Designing a binder for an LprI-like N-terminal domain

Which part of the target does this binder cover? It covers a mostly helical surface of a lysozyme inhibitor LprI-like N-terminal domain-containing protein from Alphaproteobacteria. Greasy side chains lie there among acidic, amide and aromatic ones, and a short loop borders them. The binder is a minibinder of 79 residues.

Target sequence: MWPRHGFLLLLACCLGQAQAGETALEQCVQQARNMPPQQMACIGLQQDICLQKRGSDANLDMAQCADEETKIWQSMMNQAQASLLANEVDPIRANLVAVQDQWNAYVEGYCQYRMDRWGRGSGAITDGAVCYMNATALRAIDLMADAGWPAN
Starting binder sequence: MDRIDPDAFFDVLFKVADIVEEKGVELSEDQIFQLAMEVYQEAKEEAAEDADEDEDADAKEARLRELINRALDELREDL

The two are predicted to dock like this:
Amino acid sequence: MWPRHGFLLLLACCLGQAQAGETALEQCVQQARNMPPQQMACIGLQQDICLQKRGSDANLDMAQCADEETKIWQSMMNQAQASLLANEVDPIRANLVAVQDQWNAYVEGYCQYRMDRWGRGSGAITDGAVCYMNATALRAIDLMADAGWPAN
Amino acid sequence: MDRIDPDAFFDVLFKVADIVEEKGVELSEDQIFQLAMEVYQEAKEEAAEDADEDEDADAKEARLRELINRALDELREDL
Repeated sequence: MWPRHGFLLLLACCLGQAQAGETALEQCVQQARNMPPQQMACIGLQQDICLQKRGSDANLDMAQCADEETKIWQSMMNQAQASLLANEVDPIRANLVAVQDQWNAYVEGYCQYRMDRWGRGSGAITDGAVCYMNATALRAIDLMADAGWPAN
Repeated sequence: MDRIDPDAFFDVLFKVADIVEEKGVELSEDQIFQLAMEVYQEAKEEAAEDADEDEDADAKEARLRELINRALDELREDL
């Protein structure tokens, strides 16, 4: 006769792997470990989930859902950057800071170009938000690879 | 036109969309986009002139809401 408590403990262990508060995007990136091509396949996942819940393809909804995903990539990017800076000394640390500033300037310019080609059209909202989402995702993946995140 | 900071611009855009919905004003997405661009540029210019990093988040939010209301009133007067 097996105890009912042993079965519940096994279920709790499995459910614990999907930790509360972790997004589907974060789980995708974690399962890809520190393999950049697999992490790149995660891009757009949170936006797609958000849009599926909204049931809308309006430009504002597209942009809001892209912004939700961007915030998650920004958190991962900022954490990887902080980890790298903590393990560096000048002049390498100063160079890493400067590269991030140059990256920001590049993304602002490029995503501005993507928005500008729409003129006054609201398609710029989607194109700009997705441009920033993709750029942030790729930067986060690069920094995580340098930081060795996520660990195997 | 100065380059857009995406974080700042999309924060303004979503706030504009929220206030437009709150007021029950019917604007197309094209109109909401143009309004957000005008508000973003004006907010950026005001921040550059007032350059006071001690202003708290609630005060910044109130100023942004005031800018949006002014810009929306001006848009409606041009109809």

How does the starting design sit on that surface? Its first loop and first helix run past target residues Glu108, Gln112, Met115 and Tyr132. Further along, binder Leu13 and Phe14 reach target Leu60, Ala63, Gln64, Asp67 and Ile125. On the second helix, binder Glu29 bonds with target Asn59 and Leu60, Asp30 bonds with target Ser122, and Phe33 lies over Met115, Ile125 and the loop around Gly121.

The structures and the binding outcomes here are all computed from predicted models; nothing has been measured. The starting design is the first baseline, and each candidate is compared with the best design so far.

1. What happens if three contact residues are trimmed or reshaped at once: I4L in the first loop, F14L on helix 1 and E29D on helix 2? The candidate is predicted to bind far more weakly, so the baseline stays. In the baseline, Ile4 touches target Gln112 and Met115, Phe14 covers Ala63, Gln64 and Asp67, and Glu29 bonds with Asn59 and Leu60. The model finds no reliable placement for the new version, so its contacts can't be read. One possible factor is that Asp29, one carbon shorter than Glu, reaches less far.

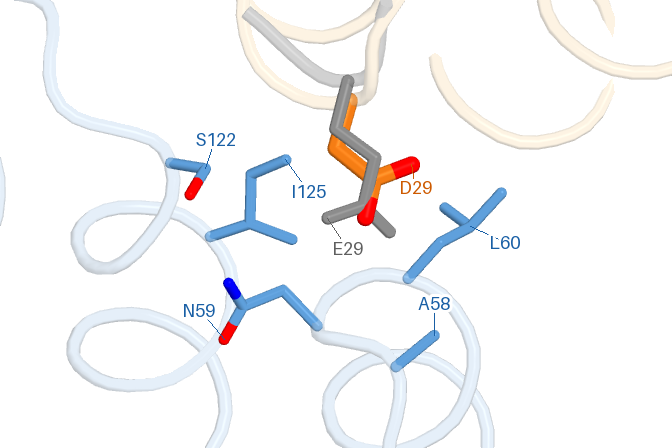
Close-up of E29D near target Ala58, Asn59, Leu60, Ser122 and Ile125, with the old side chain gray, the new one orange and the target's residues blue. The close-ups each come from a single predicted structure, whose polar contacts are dashed; the text follows the consensus of the predictions, so the two can differ.

2. Can the helices take L13M, D30T and Q34W together? This candidate scores far below the baseline, which is kept. Leu13 on helix 1 normally rests against target Leu60 and Ile125. On helix 2, Asp30 hydrogen-bonds to Ser122, and Gln34 lies against Arg120. The changed binder has no dependable modelled position, so the three effects can't be separated. D30T does remove a negative charge, which may cost something beside Ser122.

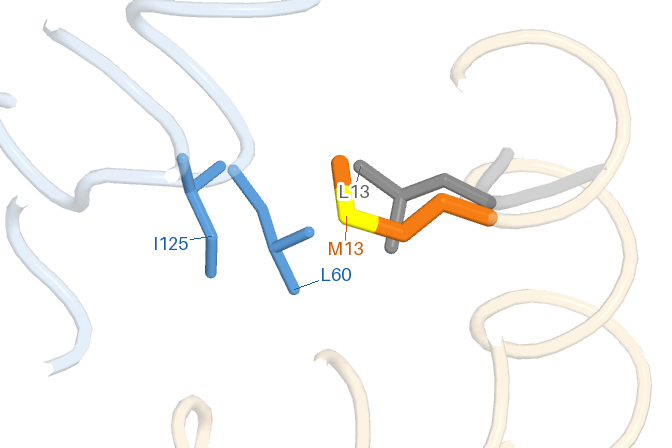
Close-up of L13M beside target Leu60 and Ile125.

3. What if the first loop takes D2E, helix 1 takes P6F and helix 2 takes F33L? Predicted affinity rises, and this candidate becomes the new baseline. Pro6 touches target Glu108 and Tyr132; Phe6 touches both and adds Cys111, Gln112, Met115 and Gly128, while its backbone hydrogen-bonds to Glu108. The backbone of Glu2 also bonds to Gln112. Leu33, by contrast, keeps only Ile125 of Phe33's wider set. The likeliest gain is the large aromatic side chain at position 6, though the three changes arrive together.

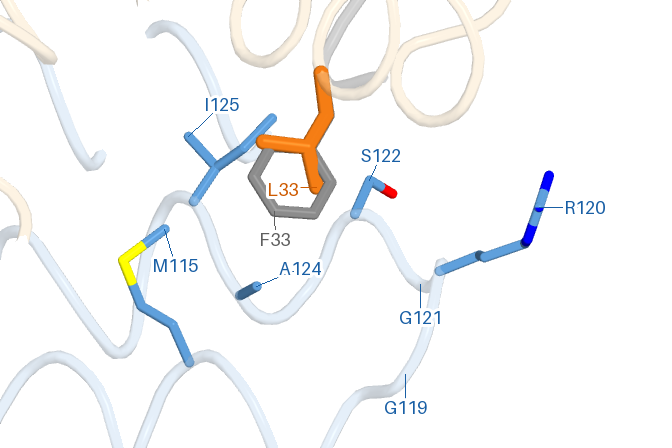
Close-up of F33L near target Met115, Gly119, Arg120, Gly121, Ser122, Ala124 and Ile125.

4. Glu108 on the target is acidic, so how does the binder fare with R3W and D5K in its loop and D30W on helix 2? It is disfavored by the calculation, and the baseline stands. Lys5 does form a salt bridge with Glu108, where Asp5 had placed a like charge, and Trp3 touches Glu108, Gly109 and Gln112. But Trp30 gives up the hydrogen bonds to Ser122 for contact with Gly119, Arg120 and Gly121, and Phe6 loses its backbone bond to Glu108. Those losses may outweigh the new salt bridge.

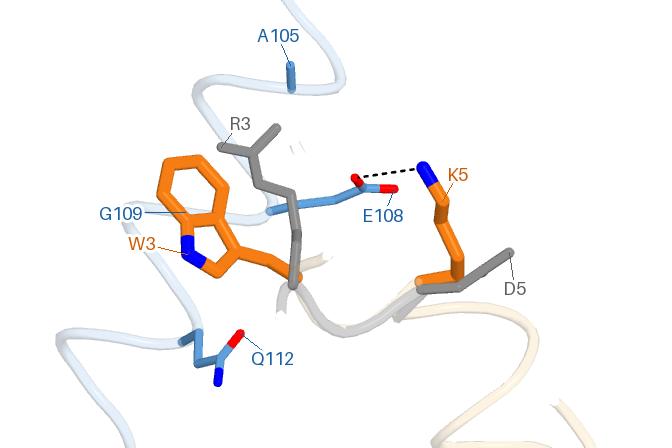
Close-up of R3W and D5K near target Ala105, Glu108, Gly109 and Gln112.

5. How much rests on position 6? Here F6P on helix 1 comes with E26D in a loop and D78E on helix 3. The candidate is predicted to bind more weakly, and the baseline is unchanged. Pro6 keeps Glu108 and Tyr132 but loses Cys111, Gln112, Met115 and Gly128, along with the backbone bond to Glu108. Residues 26 and 78 have no steady target contact in either version. The smaller, non-aromatic side chain at position 6 is therefore the natural suspect, though not an isolated one.

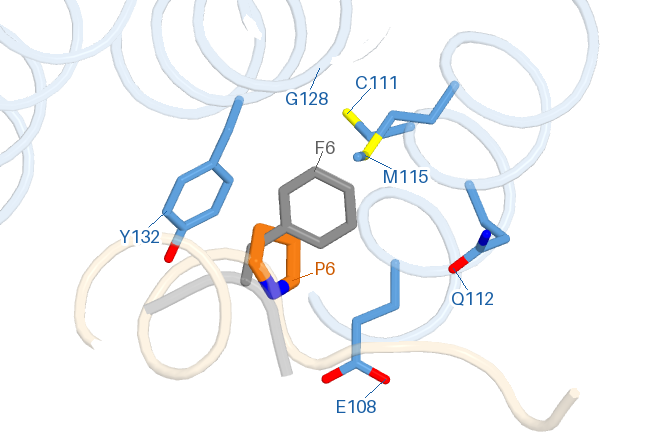
Close-up of F6P near target Glu108, Cys111, Gln112, Met115, Gly128 and Tyr132.

6. Would subtler swaps be tolerated: D7E on helix 1, with E29Q and L33A on helix 2? Predicted affinity falls a long way, and the baseline remains. Glu7 keeps its bond to target Gln74 but loses Tyr132. Gln29 still bonds to the backbone of Asn59 and Leu60, yet it loses the bond to the Asn59 side chain and the contact with Ala58. Ala33 still touches Ile125, with less side chain to do it. The lost bonds and the lost bulk may both matter.

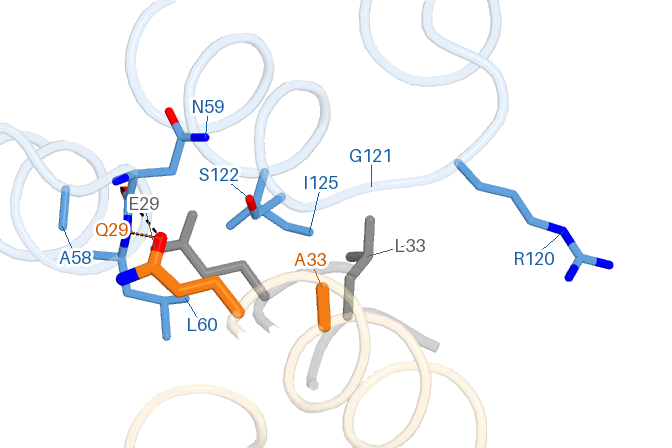
Close-up of E29Q and L33A near target Ala58, Asn59, Leu60, Arg120, Gly121, Ser122 and Ile125.

7. Is any aromatic ring good enough at position 6? This candidate carries F6Y and D11S on helix 1 and E29K on helix 2. It scores far below the baseline and is set aside. No trustworthy pose emerges, so there are no new contacts to compare. Tyr6 keeps a ring but adds a polar hydroxyl, Asp11 has only a marginal touch on target Lys71, and E29K reverses a charge that bonds with Asn59 and Leu60. That reversal is a plausible cause, but the test can't single it out.

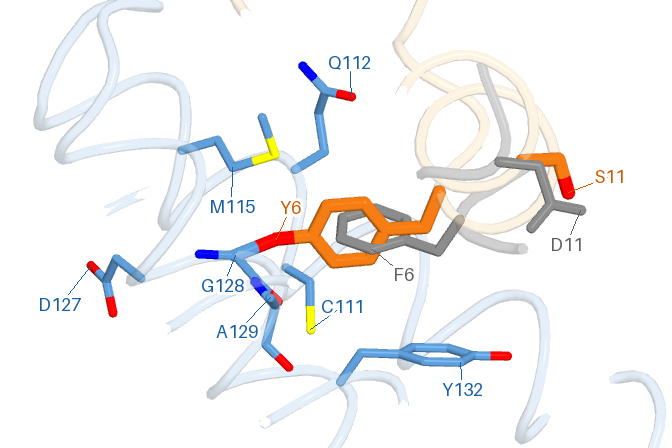
Close-up of F6Y and D11S near target Cys111, Gln112, Met115, Asp127, Gly128, Ala129 and Tyr132.

8. What does the surface make of F6E on helix 1, with E29M and L33V on helix 2? The calculation strongly disfavors the combination, and the baseline holds. Again the model can't place the binder with confidence. F6E swaps a greasy ring for a negative charge near target Glu108, which likely repels it. E29M also removes the charged group that bonds with Asn59 and Leu60, and L33V shortens the side chain facing Ile125.

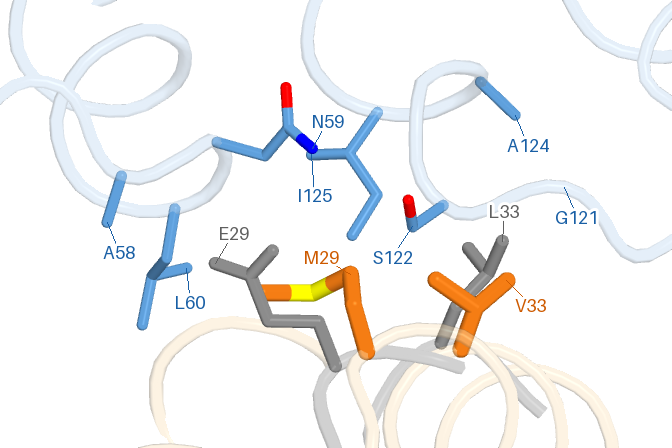
Close-up of E29M and L33V near target Ala58, Asn59, Leu60, Gly121, Ser122, Ala124 and Ile125.

9. Suppose the loop takes R3F, helix 1 takes F14D and helix 2 takes E29Q: where does the binder settle? It shifts on the target and is predicted to bind much more weakly, so the baseline is retained. Phe3 gains Gly109 and Gln112, but Asp14 only grazes Gln64 where Phe14 had covered Ala63, Gln64 and Asp67. Gln29 now bonds to Asp61 and no longer to Asn59. A small acidic side chain near Asp67 is probably a poor stand-in for a ring.

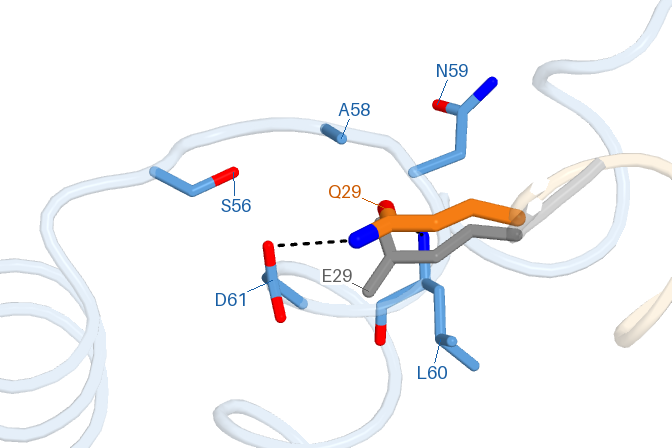
Close-up of E29Q near target Ser56, Ala58, Asn59, Leu60 and Asp61, with the old binder laid onto the new pose.

10. Can a branched greasy residue replace the ring at position 14? F14I is tried with D5N in the loop and D30E on helix 2. The candidate falls far short of the baseline by predicted affinity. Ile14 makes only slight contact with Gln64 and Asp67 and loses Ala63, which fits its smaller size. Asn5 removes the like charge near Glu108 but barely touches it, and Glu30 has no steady contact in place of Asp30's bonds to Ser122. The baseline goes forward unchanged.

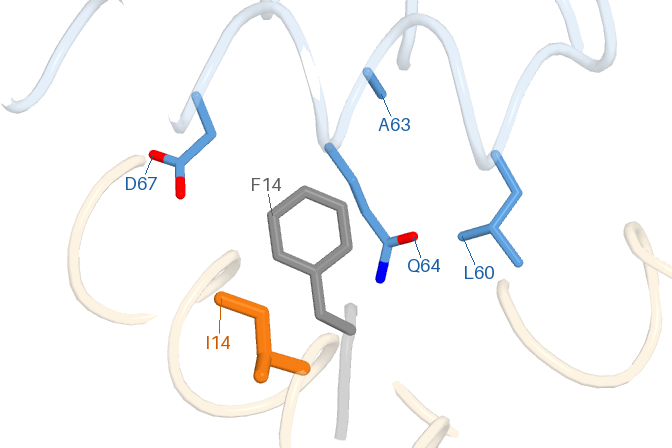
Close-up of F14I near target Leu60, Ala63, Gln64 and Asp67.

11. How does the first loop behave when three neighbors change together, as R3S, I4N and D5V? It is predicted to bind far more weakly, and the baseline stays. Ser3 loses touch with target Glu108. Asn4 gains a hydrogen bond to Asn104 but gives up Ile4's backbone bond to Gln112. Val5 contacts Glu108, while Phe6 loses its own backbone bond there. New bonds don't rescue the loop; losing the positive charge of Arg3 beside acidic Glu108 may contribute.

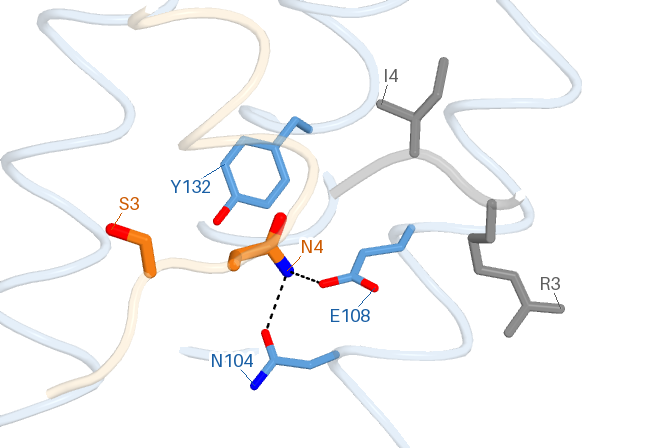
Close-up of I4N and R3S near target Asn104, Glu108 and Tyr132, with the old binder laid onto the new pose.

12. What if the charge at position 3 is reversed by R3D, while F14M alters helix 1 and I32L alters helix 2? The candidate scores far below the baseline, which is kept. No confident placement is found. Asp3 would bring a negative charge toward Glu108, a likely source of repulsion. Met14 replaces the ring over Ala63, Gln64 and Asp67, and Leu32 is a close relative of the Ile that rests on Leu60; their shares remain unknown.

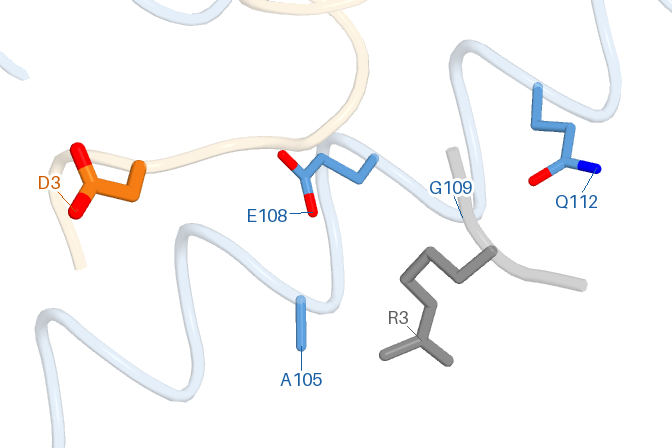
Close-up of R3D near target Ala105, Glu108, Gly109 and Gln112, with the variant laid onto the earlier design's pose.

13. How much greasy bulk does the middle of the interface need? R3M, L13A and L33A test the loop and both helices. Predicted affinity drops sharply, so the baseline is untouched. Ala13 loses target Leu60 and Ile125 altogether, and Ala17 loses Leu60 too. Ala33 still reaches Ile125 and picks up Gly121 and Ser122, while Met3 trades Glu108 for Gly109. The clearest loss is at position 13, where alanine is probably too small to fill the space.

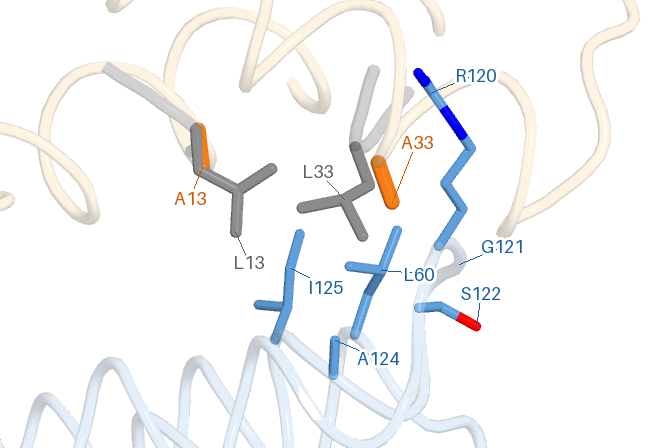
Close-up of L33A and L13A near target Leu60, Arg120, Gly121, Ser122, Ala124 and Ile125.

14. Glu108 might welcome a positive charge, so what does F6R do alongside E2I in the loop and E29L on helix 2? The calculation disfavors this candidate heavily, and the baseline persists. Its pose is unreliable, so no salt bridge can be claimed. Arg6 is long and charged where Phe6 touches Cys111 and Met115 as well as Glu108, and Leu29 can't form the side-chain hydrogen bonds that Glu29 makes. The latter is a firm chemical loss, but its share is unknown.

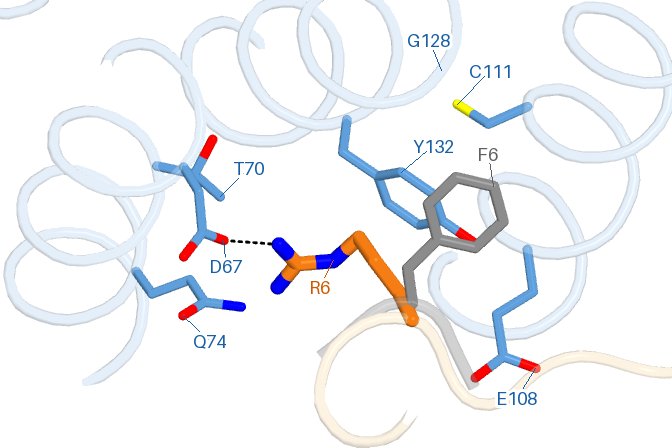
Close-up of F6R near target Asp67, Thr70, Gln74, Glu108, Cys111, Gly128 and Tyr132.

15. Are the other two rings on helix 1 replaceable? F10Q and F14L are tried with D5K in the loop. This binder is predicted to hold far less tightly than the baseline, which stays in place. Phe10 lies against target Gly128 and Ala129, and Phe14 against Ala63, Gln64 and Asp67. With no settled pose, the replacements can't be seen at work. Trading a greasy ring for a polar amide at position 10 is one likely cost.

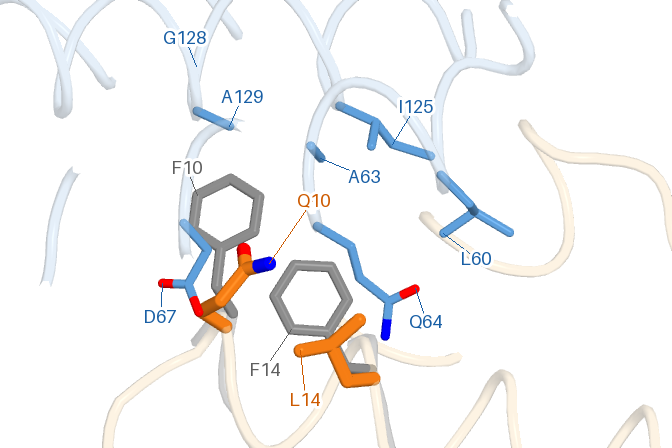
Close-up of F10Q and F14L near target Leu60, Ala63, Gln64, Asp67, Ile125, Gly128 and Ala129, with the variant laid onto the earlier design's pose.

16. What if helix 2 gets its ring back through L33F, together with D30E and E42S? The candidate scores level with the baseline, so nothing is carried forward. Phe33 adds target Met115 and Ala124 to Ile125, whereas Glu30 swaps Asp30's bonds to Ser122 for contact with Arg120. Residue 42 touches nothing steadily either way. Gain and loss may roughly cancel.

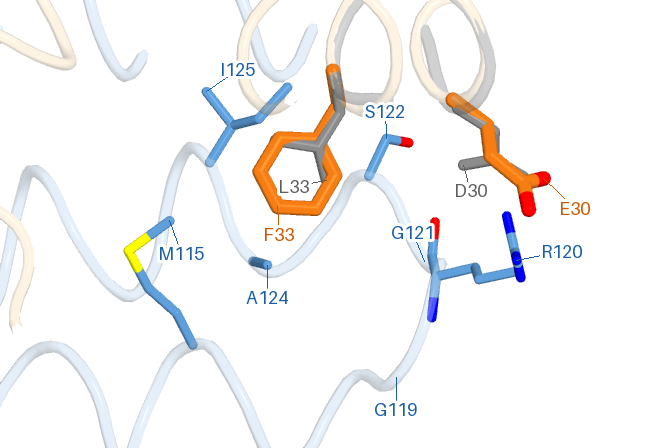
Close-up of L33F and D30E near target Met115, Gly119, Arg120, Gly121, Ser122, Ala124 and Ile125.

17. Can changes away from the target matter? E26D sits in a loop, and E61D and R76L sit on helix 3. The candidate is favored by the calculation and becomes the new baseline. None of the three residues has steady target contact before or after. Elsewhere, Arg3 gains a salt bridge with Glu108 and Phe10 gains contact with Met115. How the distant changes lead to this is not explained by the contacts.

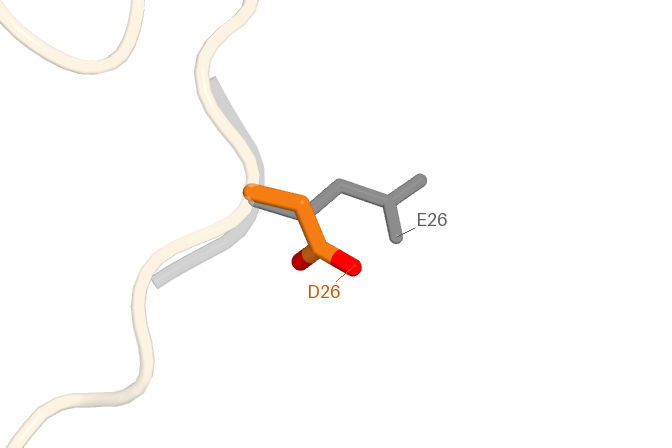
Close-up of E26D, where no target residue is close enough to be drawn.

18. Does position 6 need a ring, or merely grease? F6L is tried with I4A in the loop and D7E beside it on helix 1. Predicted affinity falls far below the baseline, which remains the design to beat. Leu6 keeps the backbone bond to Glu108 and contact with Cys111, but loses Gln112, Met115, Gly128 and Tyr132. Ala4 loses its bond to Gln112, and Glu7 only grazes Gln74 and Tyr132. Leucine's smaller size plausibly explains the narrower reach at position 6.

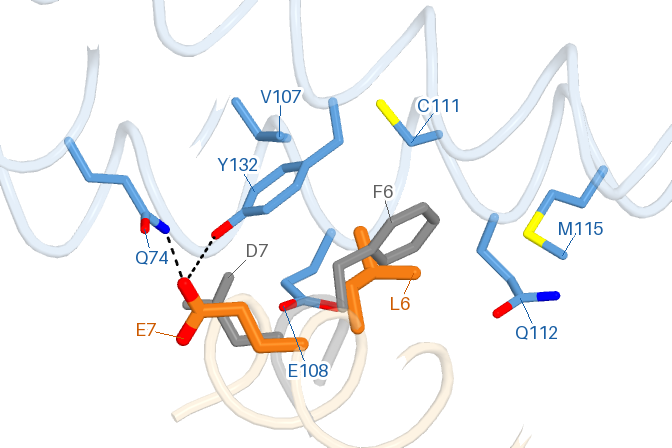
Close-up of F6L and D7E near target Gln74, Val107, Glu108, Cys111, Gln112, Met115 and Tyr132.

Which design stands at the end? It is the baseline set by E26D, E61D and R76L, which also carries D2E, P6F and F33L. It is predicted to bind far more tightly than the starting design.

Final binder sequence: MERIDFDAFFDVLFKVADIVEEKGVDLSEDQILQLAMEVYQEAKEEAAEDADEDEDADAKDARLRELINRALDELLEDL

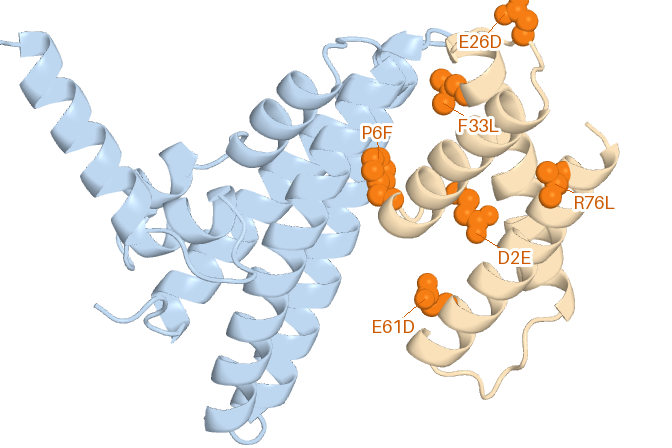
The whole final complex, with the target pale blue, the binder pale orange and the side chains that differ from the start shown as orange spheres.

So what does this target want from a binder? The predictions favor a large aromatic side chain at position 6, where Phe spans Glu108 to Tyr132; Pro, Leu, Tyr, Glu and Arg all appear in weaker candidates. They also favor Phe at 14 and Leu at 13, and the single test at 10 leans toward Phe. At 33, Leu and Phe both seem workable, while Ala and Val appear only in poor company.

Among the polar positions, Glu29 is the steadiest choice for Asn59 and Leu60: Asp, Gln, Lys, Met and Leu all come with large predicted losses. Asp7 suits Gln74 and Tyr132 better than Glu in both tests, and Arg3 suits acidic Glu108. Asp30 bonds with Ser122, yet a candidate with Glu there holds level, so its need is less certain. Position 5 remains a puzzle, since removing its like charge near Glu108 never comes with a gain.

What is best avoided, then? The predictions advise against shrinking the greasy contacts, putting acid at positions 3 or 6, and trading Glu29 for even a close relative. Since every change is tested in company, these are leanings rather than proofs.